# Designing a minibinder for a SpoVT-AbrB domain-containing protein

Target, a SpoVT-AbrB domain-containing protein: MPQITKGGKFIFGISHIREDLTIQIPKQAIHEYALADIENIILITESKATGGFCITTYPLLSSSKLCHILTNCPQLREQTLPMGKLITYKGRGYTWVPIGEGGMISLTPELMKALRLQVHSELLAIRSSNIAFTMEAKGPLWEKAQAFNGEITRY

Starting minibinder: NKEELELQMLIVISAFDFGEEFIDLEETKRKMKEILKELFKDNPEALKEVESVSSGNLSIDVKKFKKIFEKYYKELQ

Modelled complex:
Amino acid sequence: MPQITKGGKFIFGISHIREDLTIQIPKQAIHEYALADIENIILITESKATGGFCITTYPLLSSSKLCHILTNCPQLREQTLPMGKLITYKGRGYTWVPIGEGGMISLTPELMKALRLQVHSELLAIRSSNIAFTMEAKGPLWEKAQAFNGEITRY
Amino acid sequence: NKEELELQMLIVISAFDFGEEFIDLEETKRKMKEILKELFKDNPEALKEVESVSSGNLSIDVKKFKKIFEKYYKELQ
Repeated sequence: MPQITKGGKFIFGISHIREDLTIQIPKQAIHEYALADIENIILITESKATGGFCITTYPLLSSSKLCHILTNCPQLREQTLPMGKLITYKGRGYTWVPIGEGGMISLTPELMKALRLQVHSELLAIRSSNIAFTMEAKGPLWEKAQAFNGEITRY
Repeated sequence: NKEELELQMLIVISAFDFGEEFIDLEETKRKMKEILKELFKDNPEALKEVESVSSGNLSIDVKKFKKIFEKYYKELQ
């Protein structure tokens, strides 16, 4: 399908970080990025403007113009890097974390601190591109979405 | 429908601000132009600025669309 969602909306939902440091990926993002059949995702650090993080997958990244990230970061590519440990590549942080049944991802305390996230942080899941989606923790879009609470699915 | 167009524009801007290397800049530029033309269809000054954005560098053109949005959107409130 070349179409984005009808009506121009690109918000997948609002997720929150639970007491056990897990966070649920919205169902539409699971479908759109084919997360149901993979064991691990790649987590990319966000900018100061939005906070949070961005998610992609090994197949999506390896088949894109950004495949050089995997080529030049063998610890990330081969998952010899400890789960949730950030490496820096060209000024951006990268790691991998597991994704469980139903799209539940697990963060670590160290990763939470590095991302400046807390238990109960609310993250706005949005489509960033055909290979990645963003979980934003702040900013104008995040604030606008809070005003539409009743219209956005919460996870 | 102006609220939906605003939301769409904010989503596109957020994706660009995350990192332009992760997005399709040609698609982003096209989408921003489409949104701005509809959002400002009754504002000749804004439309003139949107149409004057020239294709020399995709990143620069997207930044110009972002600035046009920020400049004129408050006048629609």

All structures and outcomes here are computational predictions, and none has been tested experimentally.

Trial 1. Leu10→His + Phe22→Val ranks worse than the starting design, which remains the template, meaning the best design so far. Binder Leu10, in the first helix, lies against target Leu141 and Lys144, which the more polar histidine only grazes. Phe22, in a binder loop, rests on target Ile44 and Leu66 and makes a backbone hydrogen bond to Ser129. The smaller valine loses that bond and most of the packing, and the binder shifts. Either loss of hydrophobic contact could be responsible.

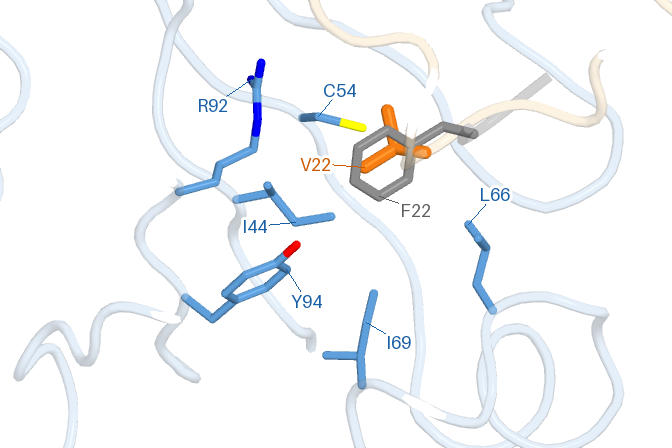
Phe22→Val near target Ile44, Cys54 and Leu66, with the old side chain in gray, the new one in orange and target residues in blue. Only one of the repeated predictions is pictured each time, with dashes for its possible hydrogen bonds; some don't hold up in repeat predictions, and the text doesn't count them.

Trial 2. Ala15→Arg + Glu21→Asp is predicted to destabilize the complex. In the template, Ala15 of the first helix sits against target Ser128, and the loop residue Glu21 forms a salt bridge with target Arg92. The variant cannot be placed reliably on the target, so there are no new contacts to read. Arginine may be too bulky for the space that alanine occupies, but the pairing leaves this open.

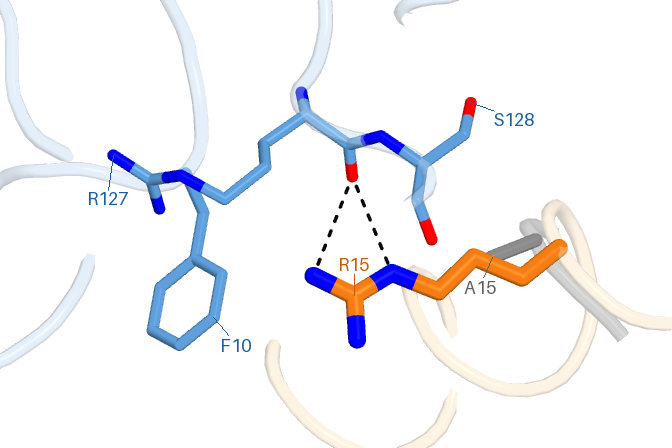
Ala15→Arg beside target Phe10, Arg127 and Ser128.

Trial 3. With Lys31→Phe, the modelled interaction gets stronger, and this becomes the template. From the binder's second helix, lysine only brushes target Phe10, whereas the new ring settles against target Thr5. Binder Leu7 also gains target Phe148, and binder Glu21 and Ile23 form backbone hydrogen bonds with target Lys65. Added packing may help, as may removing a positive charge near target Lys9.

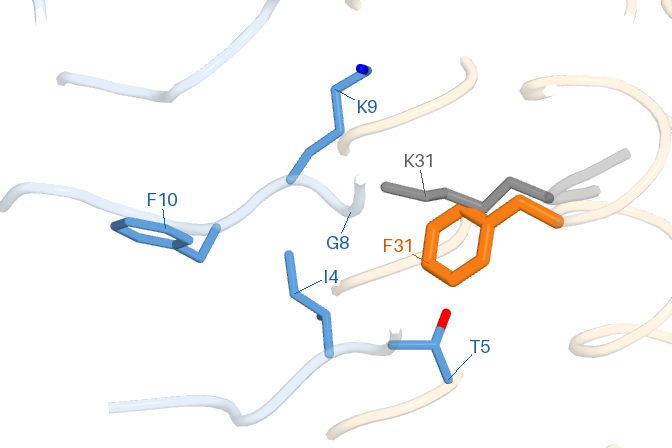
Lys31→Phe with target Thr5, Lys9 and Phe10.

Trial 4. Gly19→Tyr + Glu27→Ile ranks far worse. The binder's loop glycine hardly reaches target Arg92, while tyrosine contacts Ile44 and Arg92 and hydrogen-bonds to Tyr94. In the second helix, position 27 exchanges a faint contact with target Gly7 for packing against Met1. However, the binder moves, and its Glu3, Ala15 and Phe18 lose target Phe148, Ser128 and Ile44, respectively. The new contacts seem to come at the expense of more useful ones.

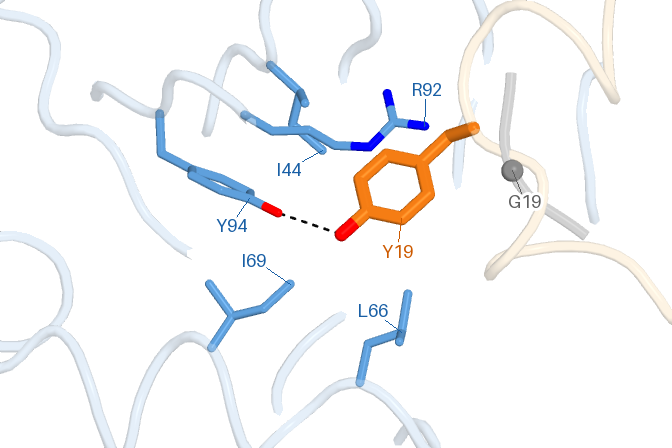
Gly19→Tyr among target Ile44, Arg92 and Tyr94.

Trial 5. Gln8→Leu + Glu27→Tyr is predicted to be neutral, so the template stays. Binder Gln8, in the first helix, hydrogen-bonds to the backbone of target Gln3 and leans on Ile4. Leucine cannot make that side-chain bond and meets target Phe10 instead. The new Tyr27 reaches target Pro2, while binder Ile23 loses its bond to target Lys65. The added packing may roughly offset the lost hydrogen bonds.

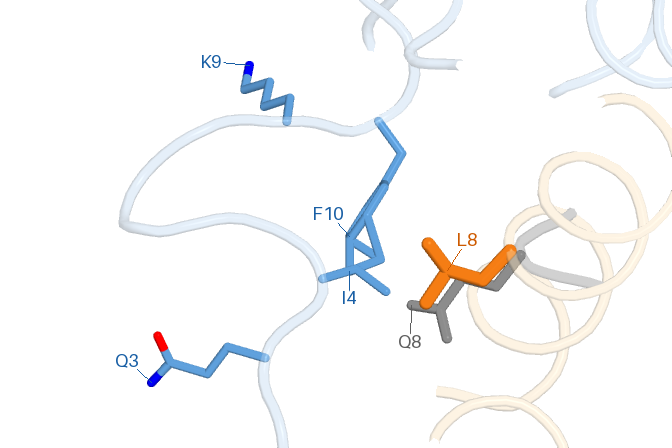
Gln8→Leu near target Gln3, Ile4 and Phe10.

Trial 6. Gln8→Tyr + Ile23→Trp is predicted to be harmful. Tyrosine gives up the bond to target Gln3 and lies against Ile4 and Phe10. In the binder loop, tryptophan contacts target Ser128 and Ser129, but the backbone bonds from positions 21 and 23 to target Lys65 disappear. Binder Glu3 and Leu7 also let go of target Phe148. One or both large rings may disturb how the binder sits.

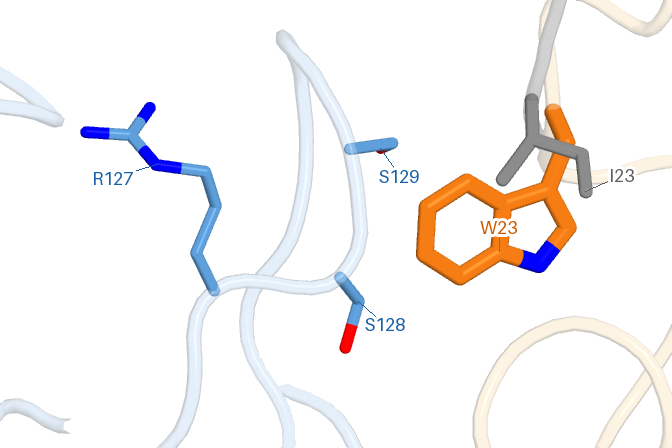
Ile23→Trp alongside target Arg127, Ser128 and Ser129.

Trial 7. Ile11→Val + Phe31→Glu ranks better and is carried forward. In the first helix, valine keeps isoleucine's contacts with target Lys9, Phe10, Ile11 and Leu141 and adds Ile126. Where Phe31 simply rested on target Thr5, glutamate hydrogen-bonds to it, contacts Gly8, and engages Lys9 through both a backbone hydrogen bond and a salt bridge. Binder Val12 and Glu27 also reach target Lys9, and Phe22 gains target Arg92. An acid suits this lysine-bearing loop, and the smaller valine may fit more snugly, but their contributions cannot be separated.

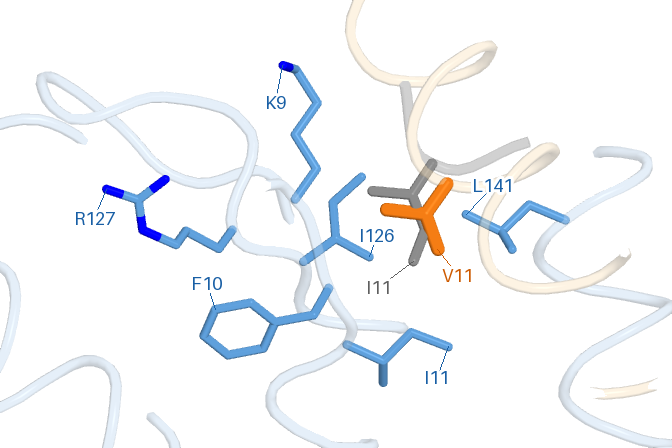
Ile11→Val surrounded by target Phe10, Ile11, Ile126 and Leu141.

Trial 8. Leu7→Met + Lys74→Pro is predicted to stabilize the complex, giving a new template. Methionine in the first helix retains leucine's contacts with target Ile11, Lys144 and Phe148, drops Leu141 and Ala145, and picks up Met1. Its flexible, unbranched chain may follow this surface more easily. Position 74, in the binder's tail, has no consistent contact with the target before or after. The contacts alone do not show which replacement matters.

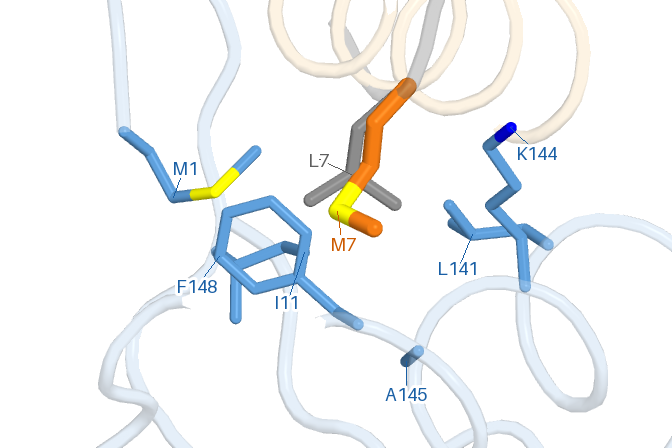
Leu7→Met with target Met1, Ile11, Lys144 and Phe148.

Trial 9. Glu27→Lys makes the modelled interaction weaker. In this template, binder Glu27 only skims the target loop from Lys6 to Lys9, and lysine makes no lasting contact at all. Binder Ala15 loses target Lys9, Phe18 loses target Thr134, and Glu21 loses its salt bridge with target Arg92. Repulsion from the loop's lysines is a plausible cause. That need not make an acid essential, since tyrosine was tolerated here in trial 5.

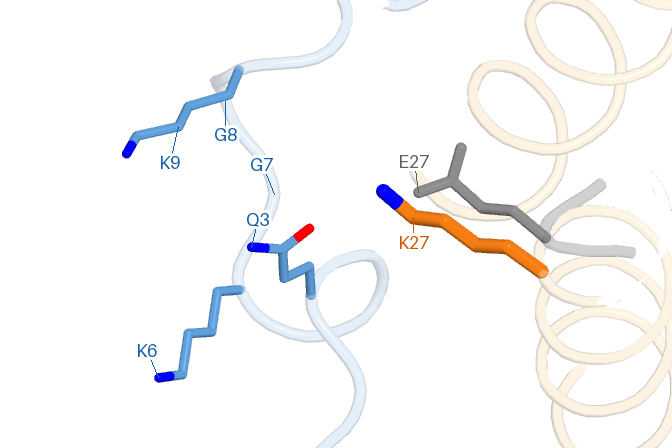
Glu27→Lys facing target Lys6, Gly7, Gly8 and Lys9.

Trial 10. Gln8→Met + Glu21→Asp is predicted to be deleterious. Binder Gln8 now hydrogen-bonds to the backbone of target Lys9, and methionine trades this for contact with Ile4. Aspartate, shorter than glutamate, loses the salt bridge to target Arg92 and only brushes Lys65 and Leu66. Binder Val11, Val12 and Ala15 all lose target Lys9, suggesting that the first helix loosens against that loop.

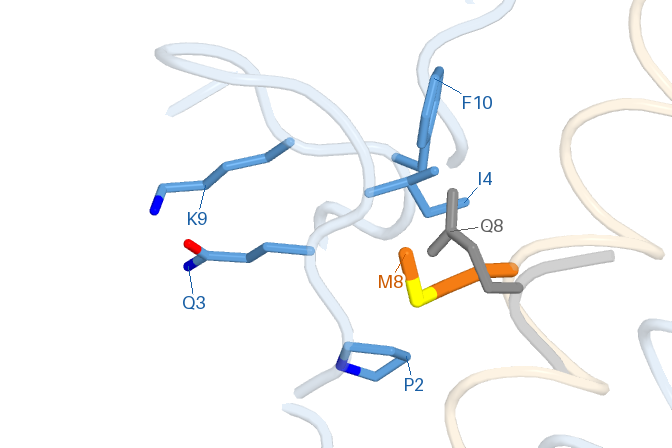
Gln8→Met close to target Ile4, Lys9 and Phe10.

Trial 11. Glu34→Arg ranks worse. Glutamate in the second helix lies against target Ile4, which arginine scarcely reaches. Binder Gln8 gains target Gln3 and Ile4, but Val12 and Thr28 lose their contacts with target Lys9, and Phe18 loses target Thr134. Poorer packing at Ile4 may be the cause, perhaps compounded by a positive charge near the target's basic loop.

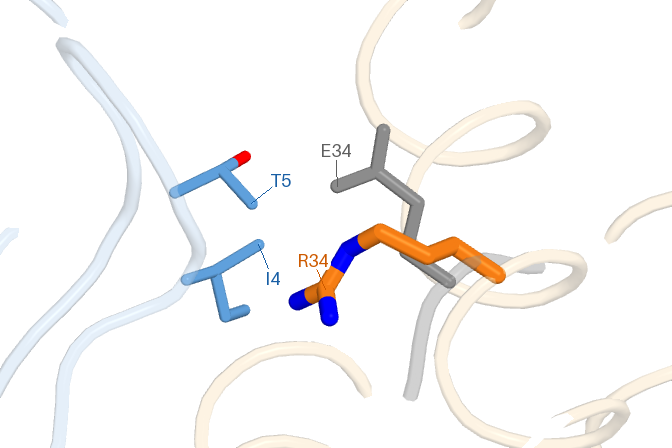
Glu34→Arg next to target Ile4 and Thr5.

Trial 12. Glu3→Arg + Glu27→Leu is predicted to be strongly destabilizing. Binder Glu3, early in the first helix, rests on target Phe148, and Glu27 lightly contacts the target loop from Lys6 to Lys9. Neither new side chain keeps a regular contact. Such modest losses hardly explain so large a drop, although removing two acids and adding a base could be unfavorable near target Lys6, Lys9 and Lys144.

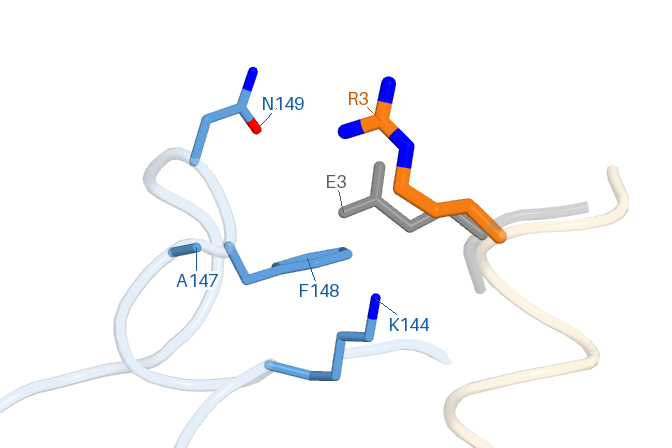
Glu3→Arg near target Lys144 and Phe148.

Trial 13. Gln77→Asn leaves the ranking essentially unchanged and is not kept. The binder's last residue makes only glancing contact with target Pro140 in either form, and binder Gln8 gains contact with target Ile4. Shortening an amide side chain at the edge of the interface presumably changes too little to matter.

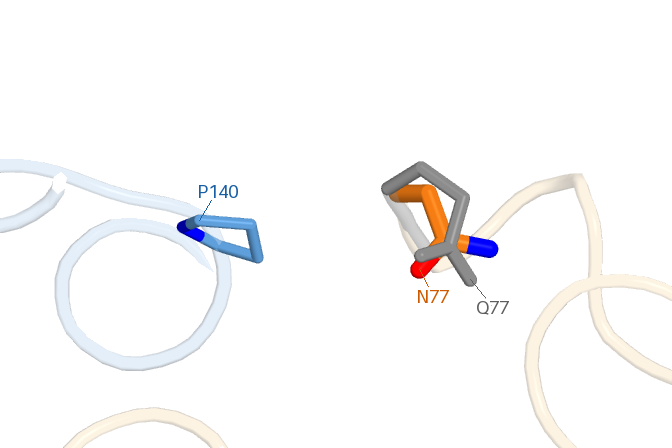
Gln77→Asn by target Pro140.

Trial 14. Glu21→Ile is predicted to be harmless but no improvement, so the template stands. Isoleucine gives up the salt bridge with target Arg92 and merely grazes Lys65 and Leu66, while binder Phe22 also loses Arg92. The salt bridge therefore appears dispensable, and its loss alone is unlikely to explain the results with Asp21 in trials 2 and 10.

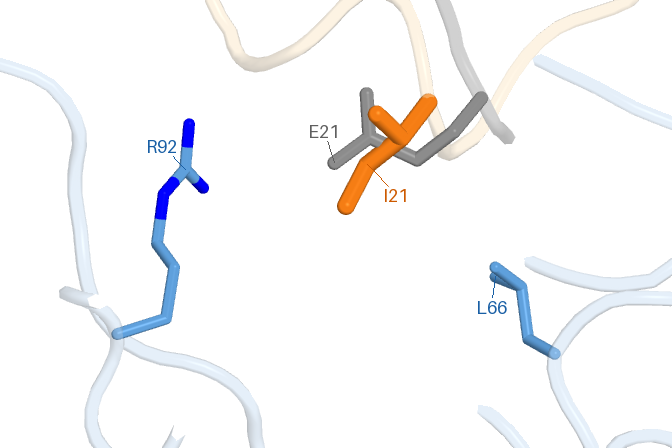
Glu21→Ile with target Leu66 and Arg92.

Trial 15. Gln8→Met + Val12→Leu ranks about level with the template, which is retained. Methionine exchanges the hydrogen bond to target Lys9 for packing against Ile4 and Phe10. One helical turn along, leucine loses valine's contact with Lys9. Binder Glu6 gains packing with target Lys144, while Leu10, Ala15 and Phe18 lose target Lys144, Lys9 and Thr134, respectively. Met8 can thus be tolerated, so its effect in trial 10 may depend on the accompanying replacement.

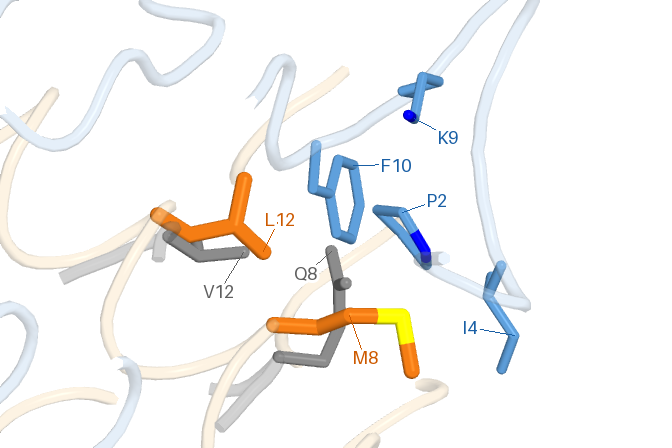
Gln8→Met + Val12→Leu beside target Ile4, Lys9 and Phe10.

Trial 16. Under Ser14→Asn + Glu34→Leu, the modelled interaction weakens. Asparagine in the first helix preserves serine's hydrogen bond to target Glu136, though it needs more room. Leucine makes only faint contact with target Ile4 and Thr5, where glutamate sat firmly against Ile4. Reduced contact with Ile4 is shared with trial 11 and could explain both results, but a cost from asparagine cannot be excluded.

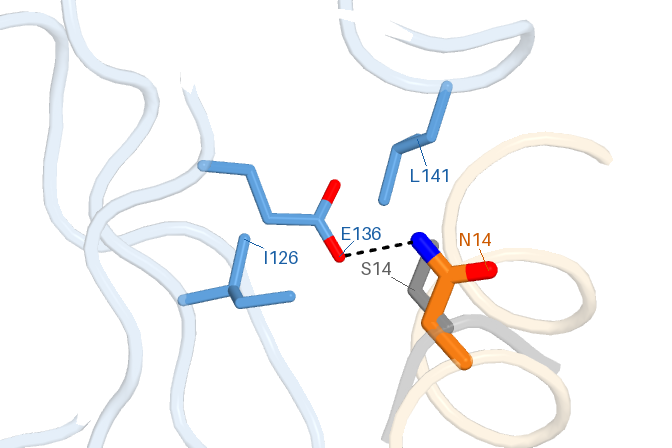
Ser14→Asn among target Ile126, Glu136 and Leu141.

Trial 17. Val12→Ile + Phe22→Met ranks much worse. Isoleucine keeps the contact with target Lys9. Methionine retains target Leu66 and the backbone bond to Ser129 but loses Ile44 and Arg92. Although binder Gln8 gains target Ile4, Val11 loses target Phe10, Phe18 loses target Arg92, and Thr28 loses its bond to target Lys9. Together with trial 1, this suggests that the ring at position 22 matters, though neither trial isolates it.

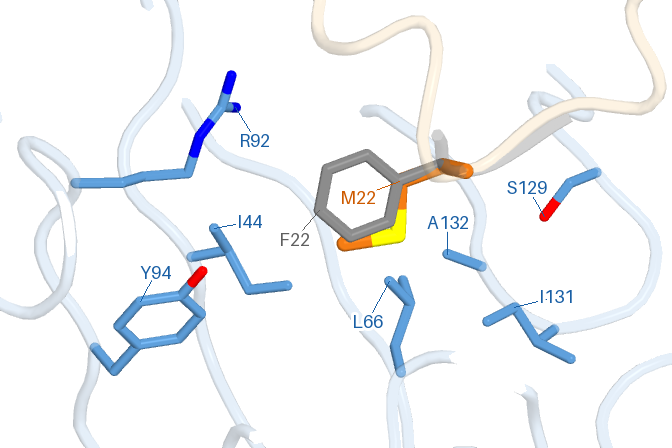
Phe22→Met with target Ile44, Leu66, Arg92 and Ser129.

The best design is the template from trial 8, which carries Leu7→Met + Ile11→Val + Lys31→Glu + Lys74→Pro. It ranks far better than the starting design, and its interface is predicted with confidence.

Final minibinder: NKEELEMQMLVVISAFDFGEEFIDLEETKREMKEILKELFKDNPEALKEVESVSSGNLSIDVKKFKKIFEKYYPELQ

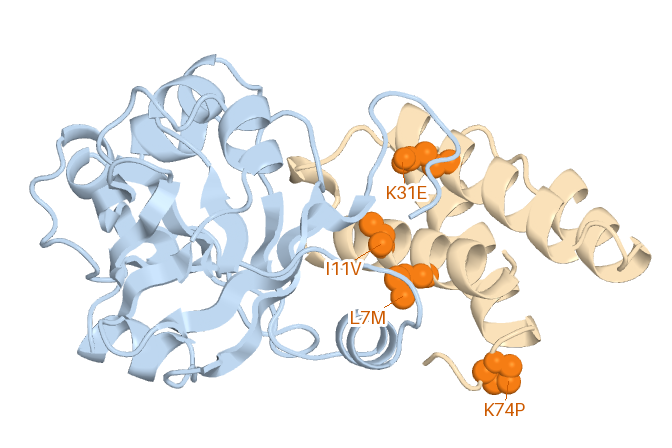
The whole final complex, with the target in pale blue, the binder in pale orange and the side chains that differ from the start as orange spheres.

The predictions favor a binder whose first helix presents hydrophobic side chains, Met7, Leu10 and Val11, to the surface formed by target Phe10, Ile11, Ile126, Leu141, Lys144 and Phe148. Around them, binder Glu3 rests on target Phe148, Glu6 pairs with target Lys144, Ser14 hydrogen-bonds to target Glu136, and a small Ala15 fits against target Ser128. Aromatic rings appear to suit the next patch: binder Phe18, which is never varied, and Phe22 together cover target Ile44, Cys54, Leu66 and Arg92.

In the second helix, the predictions favor acidic and polar residues facing the target's N-terminal loop. Binder Glu31 and Thr28 engage target Lys9, Glu27 lies nearby, and Glu34 and Ile35 lie against target Ile4. Binder positions 8, 21 and 77 tolerate some change, without a predicted gain.

The clearest thing to avoid is positive charge at binder positions 27 and 34, each predicted to be harmful on its own. Paired replacements also argue, less directly, against giving up Phe22, putting arginine at position 3 or 15, or adding large rings at 19 or 23, where new contacts come with the loss of established ones.